Biochemist: The target is a phage tail assembly protein: MAKTDFKVIDISMKITNQLPMIRITEDLVVTVNNRKSTILNIQAMAQEAENKENKDDMAFMIKGLEMLVGKDASDKIEALDLPIPEYKEMYNTIMQVAMGTYGEEQTPSA

The starting minibinder is: SSESSAERFRRRLFSALERKMRRLEELLAKGLKDEAIAYYSKVKFYFYIAFFLARLAGPDNKEAQELYKKARKRYRSLEKKIEEILSQ

In silico complex, binder last:
């Protein structure tokens, strides 16, 4: 395919349009939806929760999880009924992956 | 250090928010209103992610709650300034 316009900057080799995946258990792998629209919707949900006096932290977390991994995966995760510390660690991993920072902060800073 | 991965992520997120709030304060101090309004969206995004992480950490996590309370006070001051500009 020959070039037809010198004004076209081609970045297609860098665009994969793939979403990251996390293995939660041996039998459960989830895709993390870190698309721009999803991340903005999470911001909007967080803003609504912060503005209200609703302190139902679990409902807030479950809704956020559903947005990040989809309803099917979220339902499977909730069915695991994880101990609270494990649930929090899983959730933090999902958030790091969604923010694109998982592994990025492995600098050996003294 | 015995800092967990979750603690590192939260601290880095709050540090990023602090840097962004400082930049917004600088833009406002210079009277660069259009630039401040544009930059405010990024500050707002980081603030609500920080809120999310503090809530995930839970009420018993004193460090997370203190980070959030300090950030919220500073953020709300900036929010008010932006709202004043937008009402002009």
């Amino acid at each position: 395919m020959a070039k037809t316009d010198f004004k076209v900057i081609d970045i297609s080799m860098k665009i994969t349009n793939q979403l990251p995946m996390i293995r939660i258990t041996e039998d459960l792998v989830v895709t993390v939806n870190n698309r721009k629209s999803t991340i903005l919707n999470i911001q909007a949900m967080a803003q609504e929760a912060e503005n209200k006096e609703n302190k139902d932290d679990m409902a807030f977390m479950i809704k956020g999880l559903e947005m990040l991994v989809g309803k099917d995966a979220s339902d499977k995760i909730e069915a695991l009924d994880l101990p609270i510390p494990e649930y929090k660690e899983m959730y933090n991993t999902i958030m790091q992956v969604a923010m694109g920072t998982y592994g990025e902060e492995q600098t050996p800073s003294a | 250090s015995s800092e967990s991965s979750a603690e590192r992520f939260r601290r880095r997120l709050f540090s990023a928010l602090e840097r962004k709030m400082r930049r917004l304060e600088e833009l406002l101090a210079k009277g660069l209103k259009d630039e401040a309004i544009a930059y405010y969206s990024k500050v707002k995004f980081y603030f609500y992610i920080a809120f999310f992480l503090a809530r995930l950490a839970g009420p018993d996590n004193k460090e997370a709650q203190e980070l959030y309370k300090k950030a919220r006070k500073r953020y709300r001051s900036l929010e008010k300034k932006i709202e004043e500009i937008l009402s002009q």

Nothing here has been made or measured, so all structures and binding effects are predictions.

The first design combines F9L, Y68A and R72L. Binder F9 touches target M95, Q96 and M99, while binder Y68 hydrogen-bonds to target E50 and R72 forms a salt bridge with it. What happens?

Structural biologist: It scores far below the starting design, which remains the baseline. No reliable bound arrangement emerges. Shrinking a hydrophobic contact while removing polar partners of E50 may cost too much, but the effects cannot be separated.

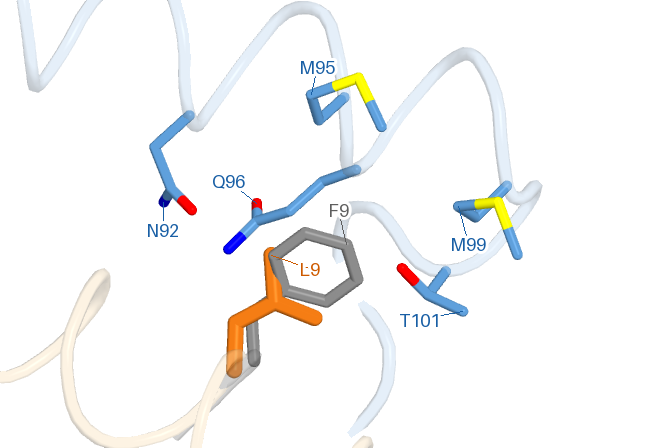
F9L near target M95, Q96 and M99, with the old side chain gray, the new one orange and target residues blue. The close-ups each come from a single predicted structure, whose polar contacts are dashed; the description keeps to bonds found in a majority of the models.

Biochemist: What about F51Y, in the binder's second helix? The phenylalanine rests against target A46, A49, E50 and F60.

Structural biologist: This is predicted to stabilize the complex and becomes the baseline. Tyrosine keeps those contacts and hydrogen-bonds to the backbone of E50, while binder R55 gains a hydrogen bond to target N54. The hydroxyl probably adds a polar link without sacrificing ring packing.

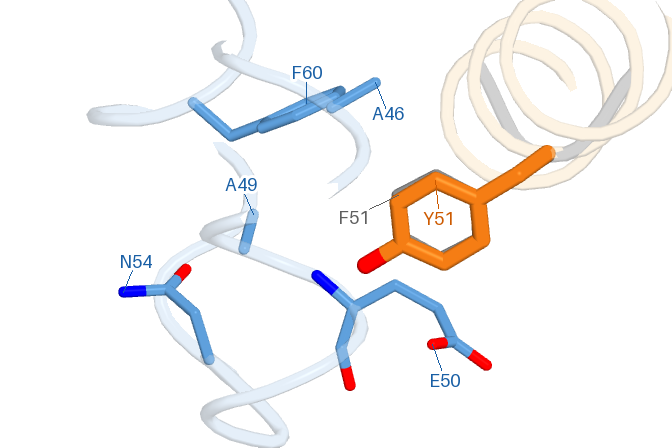
F51Y with target A46, A49, E50 and F60.

Biochemist: Next is R55T. That arginine hydrogen-bonds to target N54, lies against D57 and F60, and forms a salt bridge with D57.

Structural biologist: The design is predicted to bind worse, so R55 stays. Threonine touches target D57, F60 and M61, but the hydrogen bonds and salt bridge disappear. Arginine's reach and charge both seem useful here.

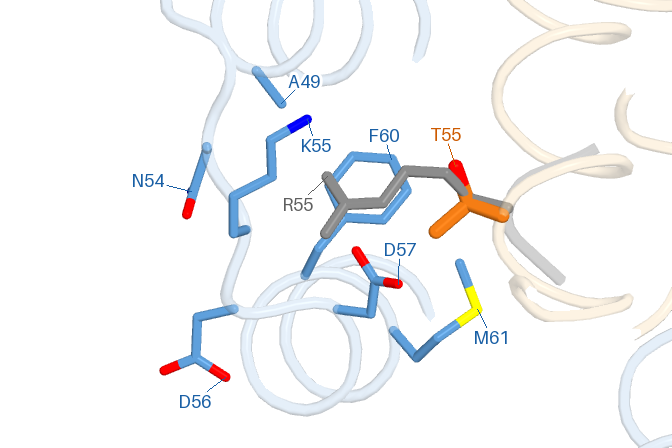
R55T with target N54, D57, F60 and M61.

Biochemist: And A16H, in the first helix, where alanine has no persistent contact with the target?

Structural biologist: It scores about level with the baseline and is not kept. Histidine finds no lasting partner either, presumably because the position lies outside the interface.

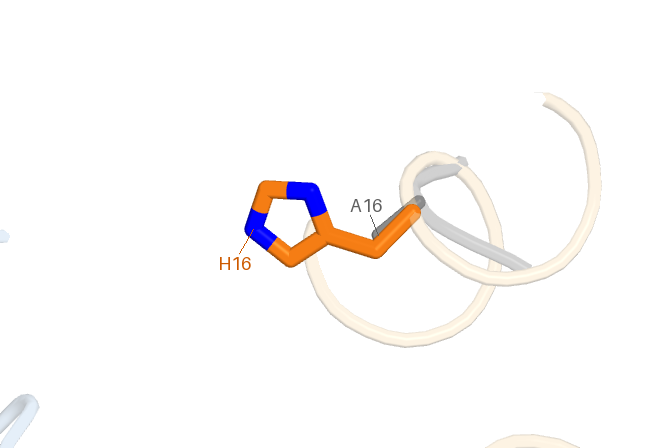
A16H, with no target residue near enough to show.

Biochemist: How does F9Y fare? The original ring meets target M95, Q96 and M99.

Structural biologist: Predicted binding hardly changes, and F9 stays. Tyrosine holds on to Q96 but leaves the methionines. An aromatic ring may be sufficient here, with the hydroxyl offering no net benefit.

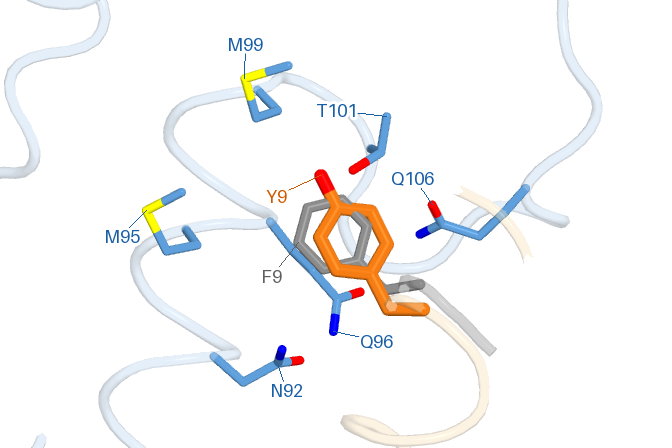
F9Y with target M95, Q96 and M99.

Biochemist: Then comes S15A, at a first-helix serine that doesn't consistently touch the target.

Structural biologist: The predicted effect is negligible, so the baseline stands. Alanine also stays clear of the target. It generally favors helices, but that brings no evident advantage here.

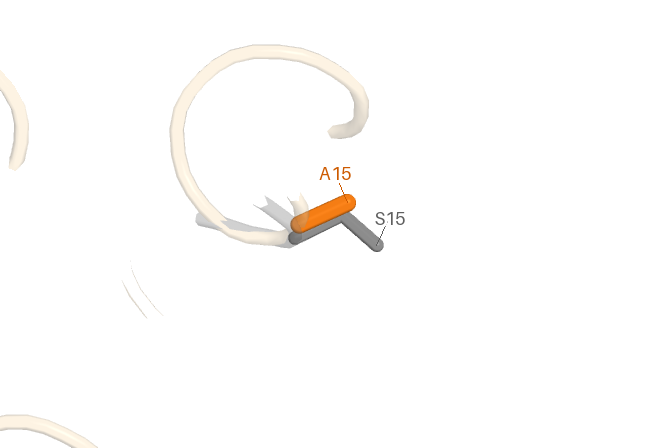
S15A, with no target residue close enough to appear.

Biochemist: What of A6S? This alanine, near the binder's N-terminus, sits against target N92.

Structural biologist: The two designs score about alike, and alanine stays. Serine preserves the N92 contact without adding a hydrogen bond, so it probably acts as just another small side chain.

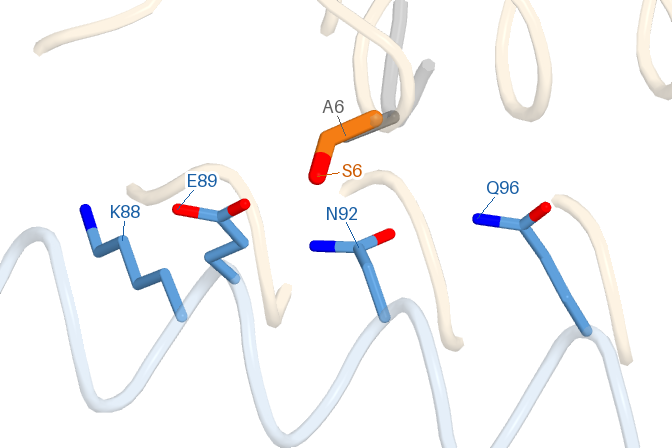
A6S with target E89, N92 and Q96.

Biochemist: Now F45G, Y48L and Y51F together. Binder F45 touches target I39, Q43 and M99, and Y48 spans target Q43, A46, Q47 and E50. Y51 has its ring contacts and its bond to the E50 backbone.

Structural biologist: They are predicted to destabilize the complex and are dropped. Glycine only grazes Q43, leucine misses E50, and phenylalanine gives up the hydrogen bond. The reversal at 51 probably contributes, given the F51Y result, while lost packing and glycine's flexibility within a helix may add to the cost.

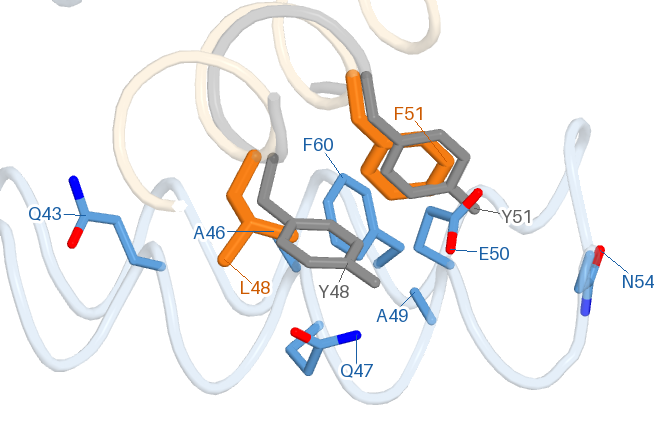
Y51F and Y48L with target Q43, A46, Q47, E50 and F60.

Biochemist: What does I49W do? The binder's isoleucine touches target M99.

Structural biologist: It leaves predicted binding about where it was and is not adopted. Tryptophan reaches target I39, I42, M95 and M99, but binder F52 loses contact with target M45 and G64. The gain may be offset by disturbing that neighboring ring.

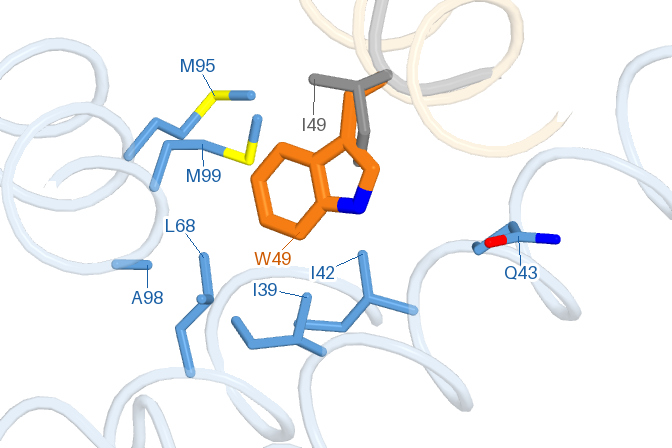
I49W with target I39, I42, M95 and M99.

Biochemist: Another design joins A6S, F45L and F47Y. Binder A6 touches target N92, F45 meets I39, Q43 and M99, and F47 just brushes E50.

Structural biologist: It scores above the baseline and replaces it, so all three substitutions carry forward. S6 now hydrogen-bonds to target E89, and L45 keeps I39 and Q43, with a backbone hydrogen bond to the latter. Y47 lies against E50 and hydrogen-bonds to it, and binder Y48 gains a bond there too. Hydroxyls suit that carboxylate, and A6S alone made little difference, but no single substitution can take the credit.

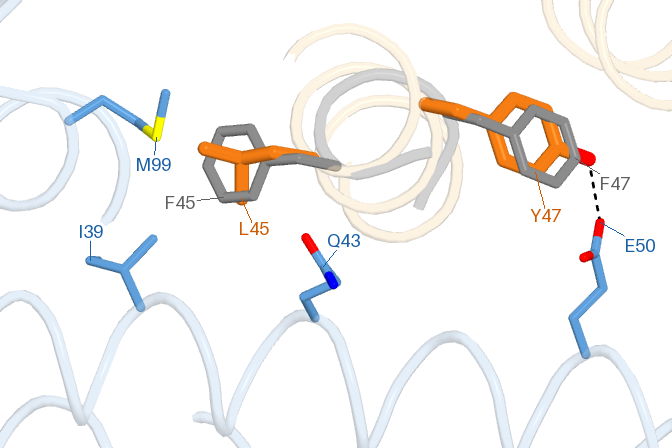
F45L and F47Y with target I39, Q43, E50 and M99.

Biochemist: Consider R8Y, R55M and R76N. Binder R8 touches target Q106, R55 engages N54, D57 and F60, and R76 forms a salt bridge with E50.

Structural biologist: The design is predicted to bind far worse and is set aside. Y8 and N76 have no lasting partners. M55 touches target D57, F60 and M61 but lacks arginine's polar bonds. R55T makes that loss a likely contributor, though the others may matter too.

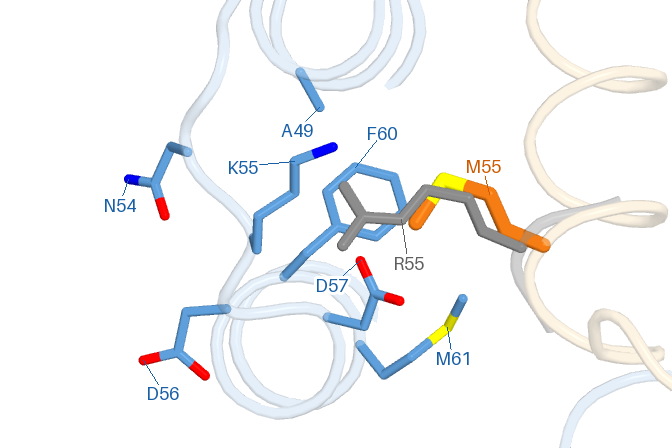
R55M with target N54, D57, F60 and M61.

Biochemist: What about Y47S, F52L and R55N? Binder Y47 bonds to target E50, and R55 to N54 and D57. F52 nestles among target I42, M45, F60, M61, G64, Y91 and M95.

Structural biologist: This falls far below the baseline in the predictions, and none is kept. The binder's placement becomes too uncertain to describe contacts. Leucine may underfill the hydrophobic pocket while the other shortened side chains miss their partners, but their individual shares are unknown.

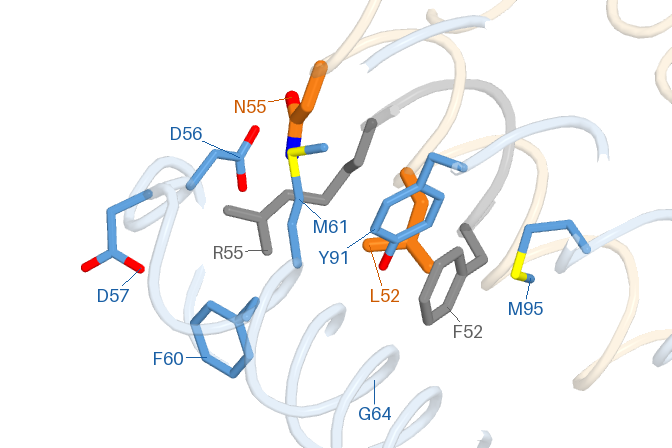
F52L and R55N with target D57, F60, M61, Y91 and M95.

Biochemist: And L56F alone? The leucine fits against target M61, K88, Y91 and N92.

Structural biologist: It is predicted to destabilize the complex greatly, so leucine stays. Phenylalanine keeps M61, K88 and Y91 but loses N92. Binder L53 also leaves target M95, and the backbone hydrogen bond from binder A57 to target K88 disappears. The rigid ring probably fits poorly and shifts its neighbors.

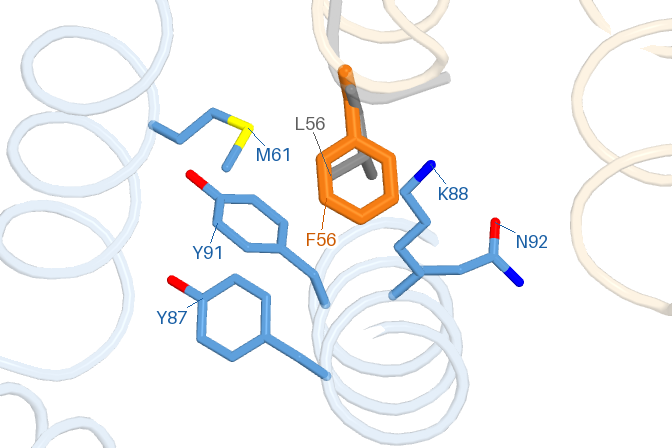
L56F with target M61, K88, Y91 and N92.

Biochemist: R76I changes the third-helix arginine that pairs with target E50. How does that fare?

Structural biologist: It scores roughly the same as the baseline, which is retained. Isoleucine makes no persistent contact, so the salt bridge seems dispensable, perhaps because binder tyrosines already serve E50. That suggests R76N was not the main problem earlier.

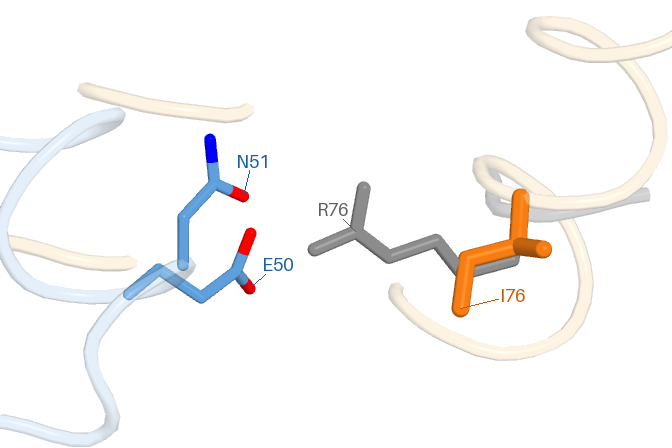
R76I with target E50 and N51.

Biochemist: Take R8F, I49T and L56E. Binder R8 touches target Q106, I49 meets M95 and M99, and L56 sits among M61, K88, Y91 and N92.

Structural biologist: Predicted binding is much worse, and the baseline holds. F8 has no stable partner, T49 keeps only M99, and E56 merely skims M61, K88 and N92. Binder F52 also loses target M61 and Y91. Polar side chains probably suit this hydrophobic surface poorly, even with K88 near the glutamate, although no substitution is isolated.

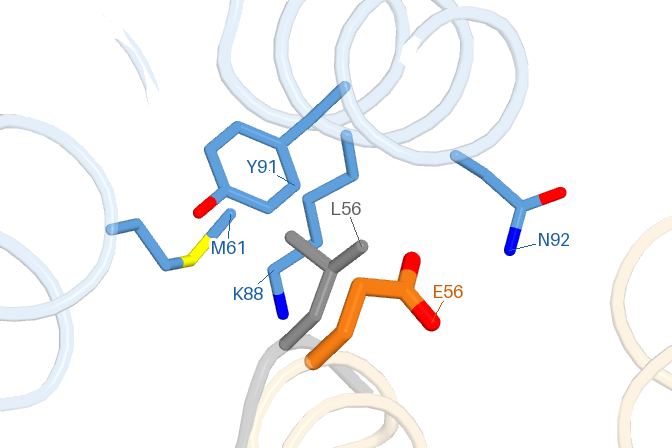
L56E with target M61, K88, Y91 and N92.

Biochemist: What happens with F9K? In this baseline the ring touches target M95 and Q96.

Structural biologist: It scores below the baseline and is not kept. Lysine leaves M95, forms a salt bridge with target E89, and contacts N92, Q96 and Y102. Tyrosine also left M95 without a clear penalty, so that loss alone is an unlikely explanation. An exposed salt bridge may simply not repay the removal of an aromatic ring.

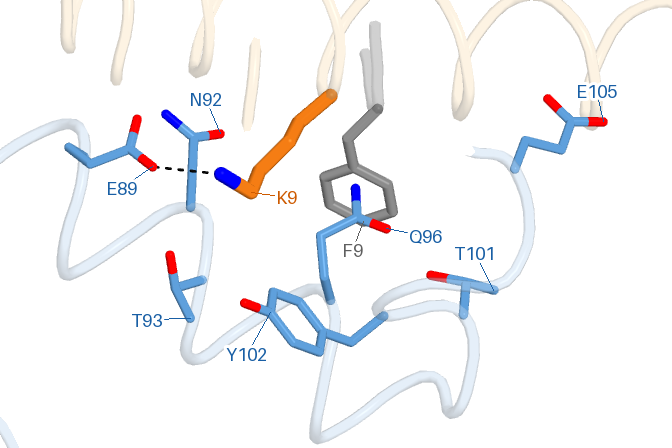
F9K with target E89, N92, Q96 and Y102.

Biochemist: Which design is best overall?

Structural biologist: The one carrying A6S, F45L, F47Y and F51Y, which is predicted to bind far better than the start, with a confidently modelled interface: SSESSSERFRRRLFSALERKMRRLEELLAKGLKDEAIAYYSKVKLYYYIAYFLARLAGPDNKEAQELYKKARKRYRSLEKKIEEILSQ

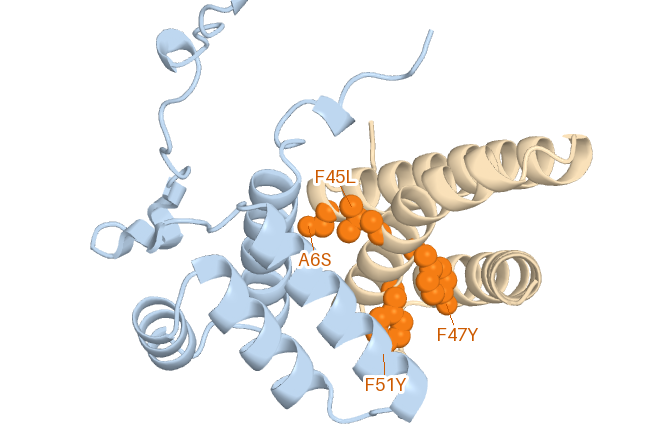
The final complex, with the target pale blue, the binder pale orange and side chains that differ from the start as orange spheres.

Biochemist: So what does this target want from a binder?

Structural biologist: The predictions favor a hydrophobic face on the binder's second helix, edged with polar groups. F52 occupies the pocket around target F60, M61, Y91 and M95, flanked by nonpolar L45, I49 and L53. Binder position 56 favors leucine, and 55 an arginine reaching target N54 and D57. Tyrosine is preferred at 51, and the best design also offers target E50 the hydroxyls of Y47, Y48 and Y68. In the first helix, position 9 favors an aromatic ring.

The predictions argue against a ring at 56, threonine at 55 and lysine at 9. From combined substitutions only, they also discourage charge at 56 and shrinking the central side chains. Binder positions 15, 16 and 76 appear tolerant, and extra contacts do not by themselves improve predicted binding.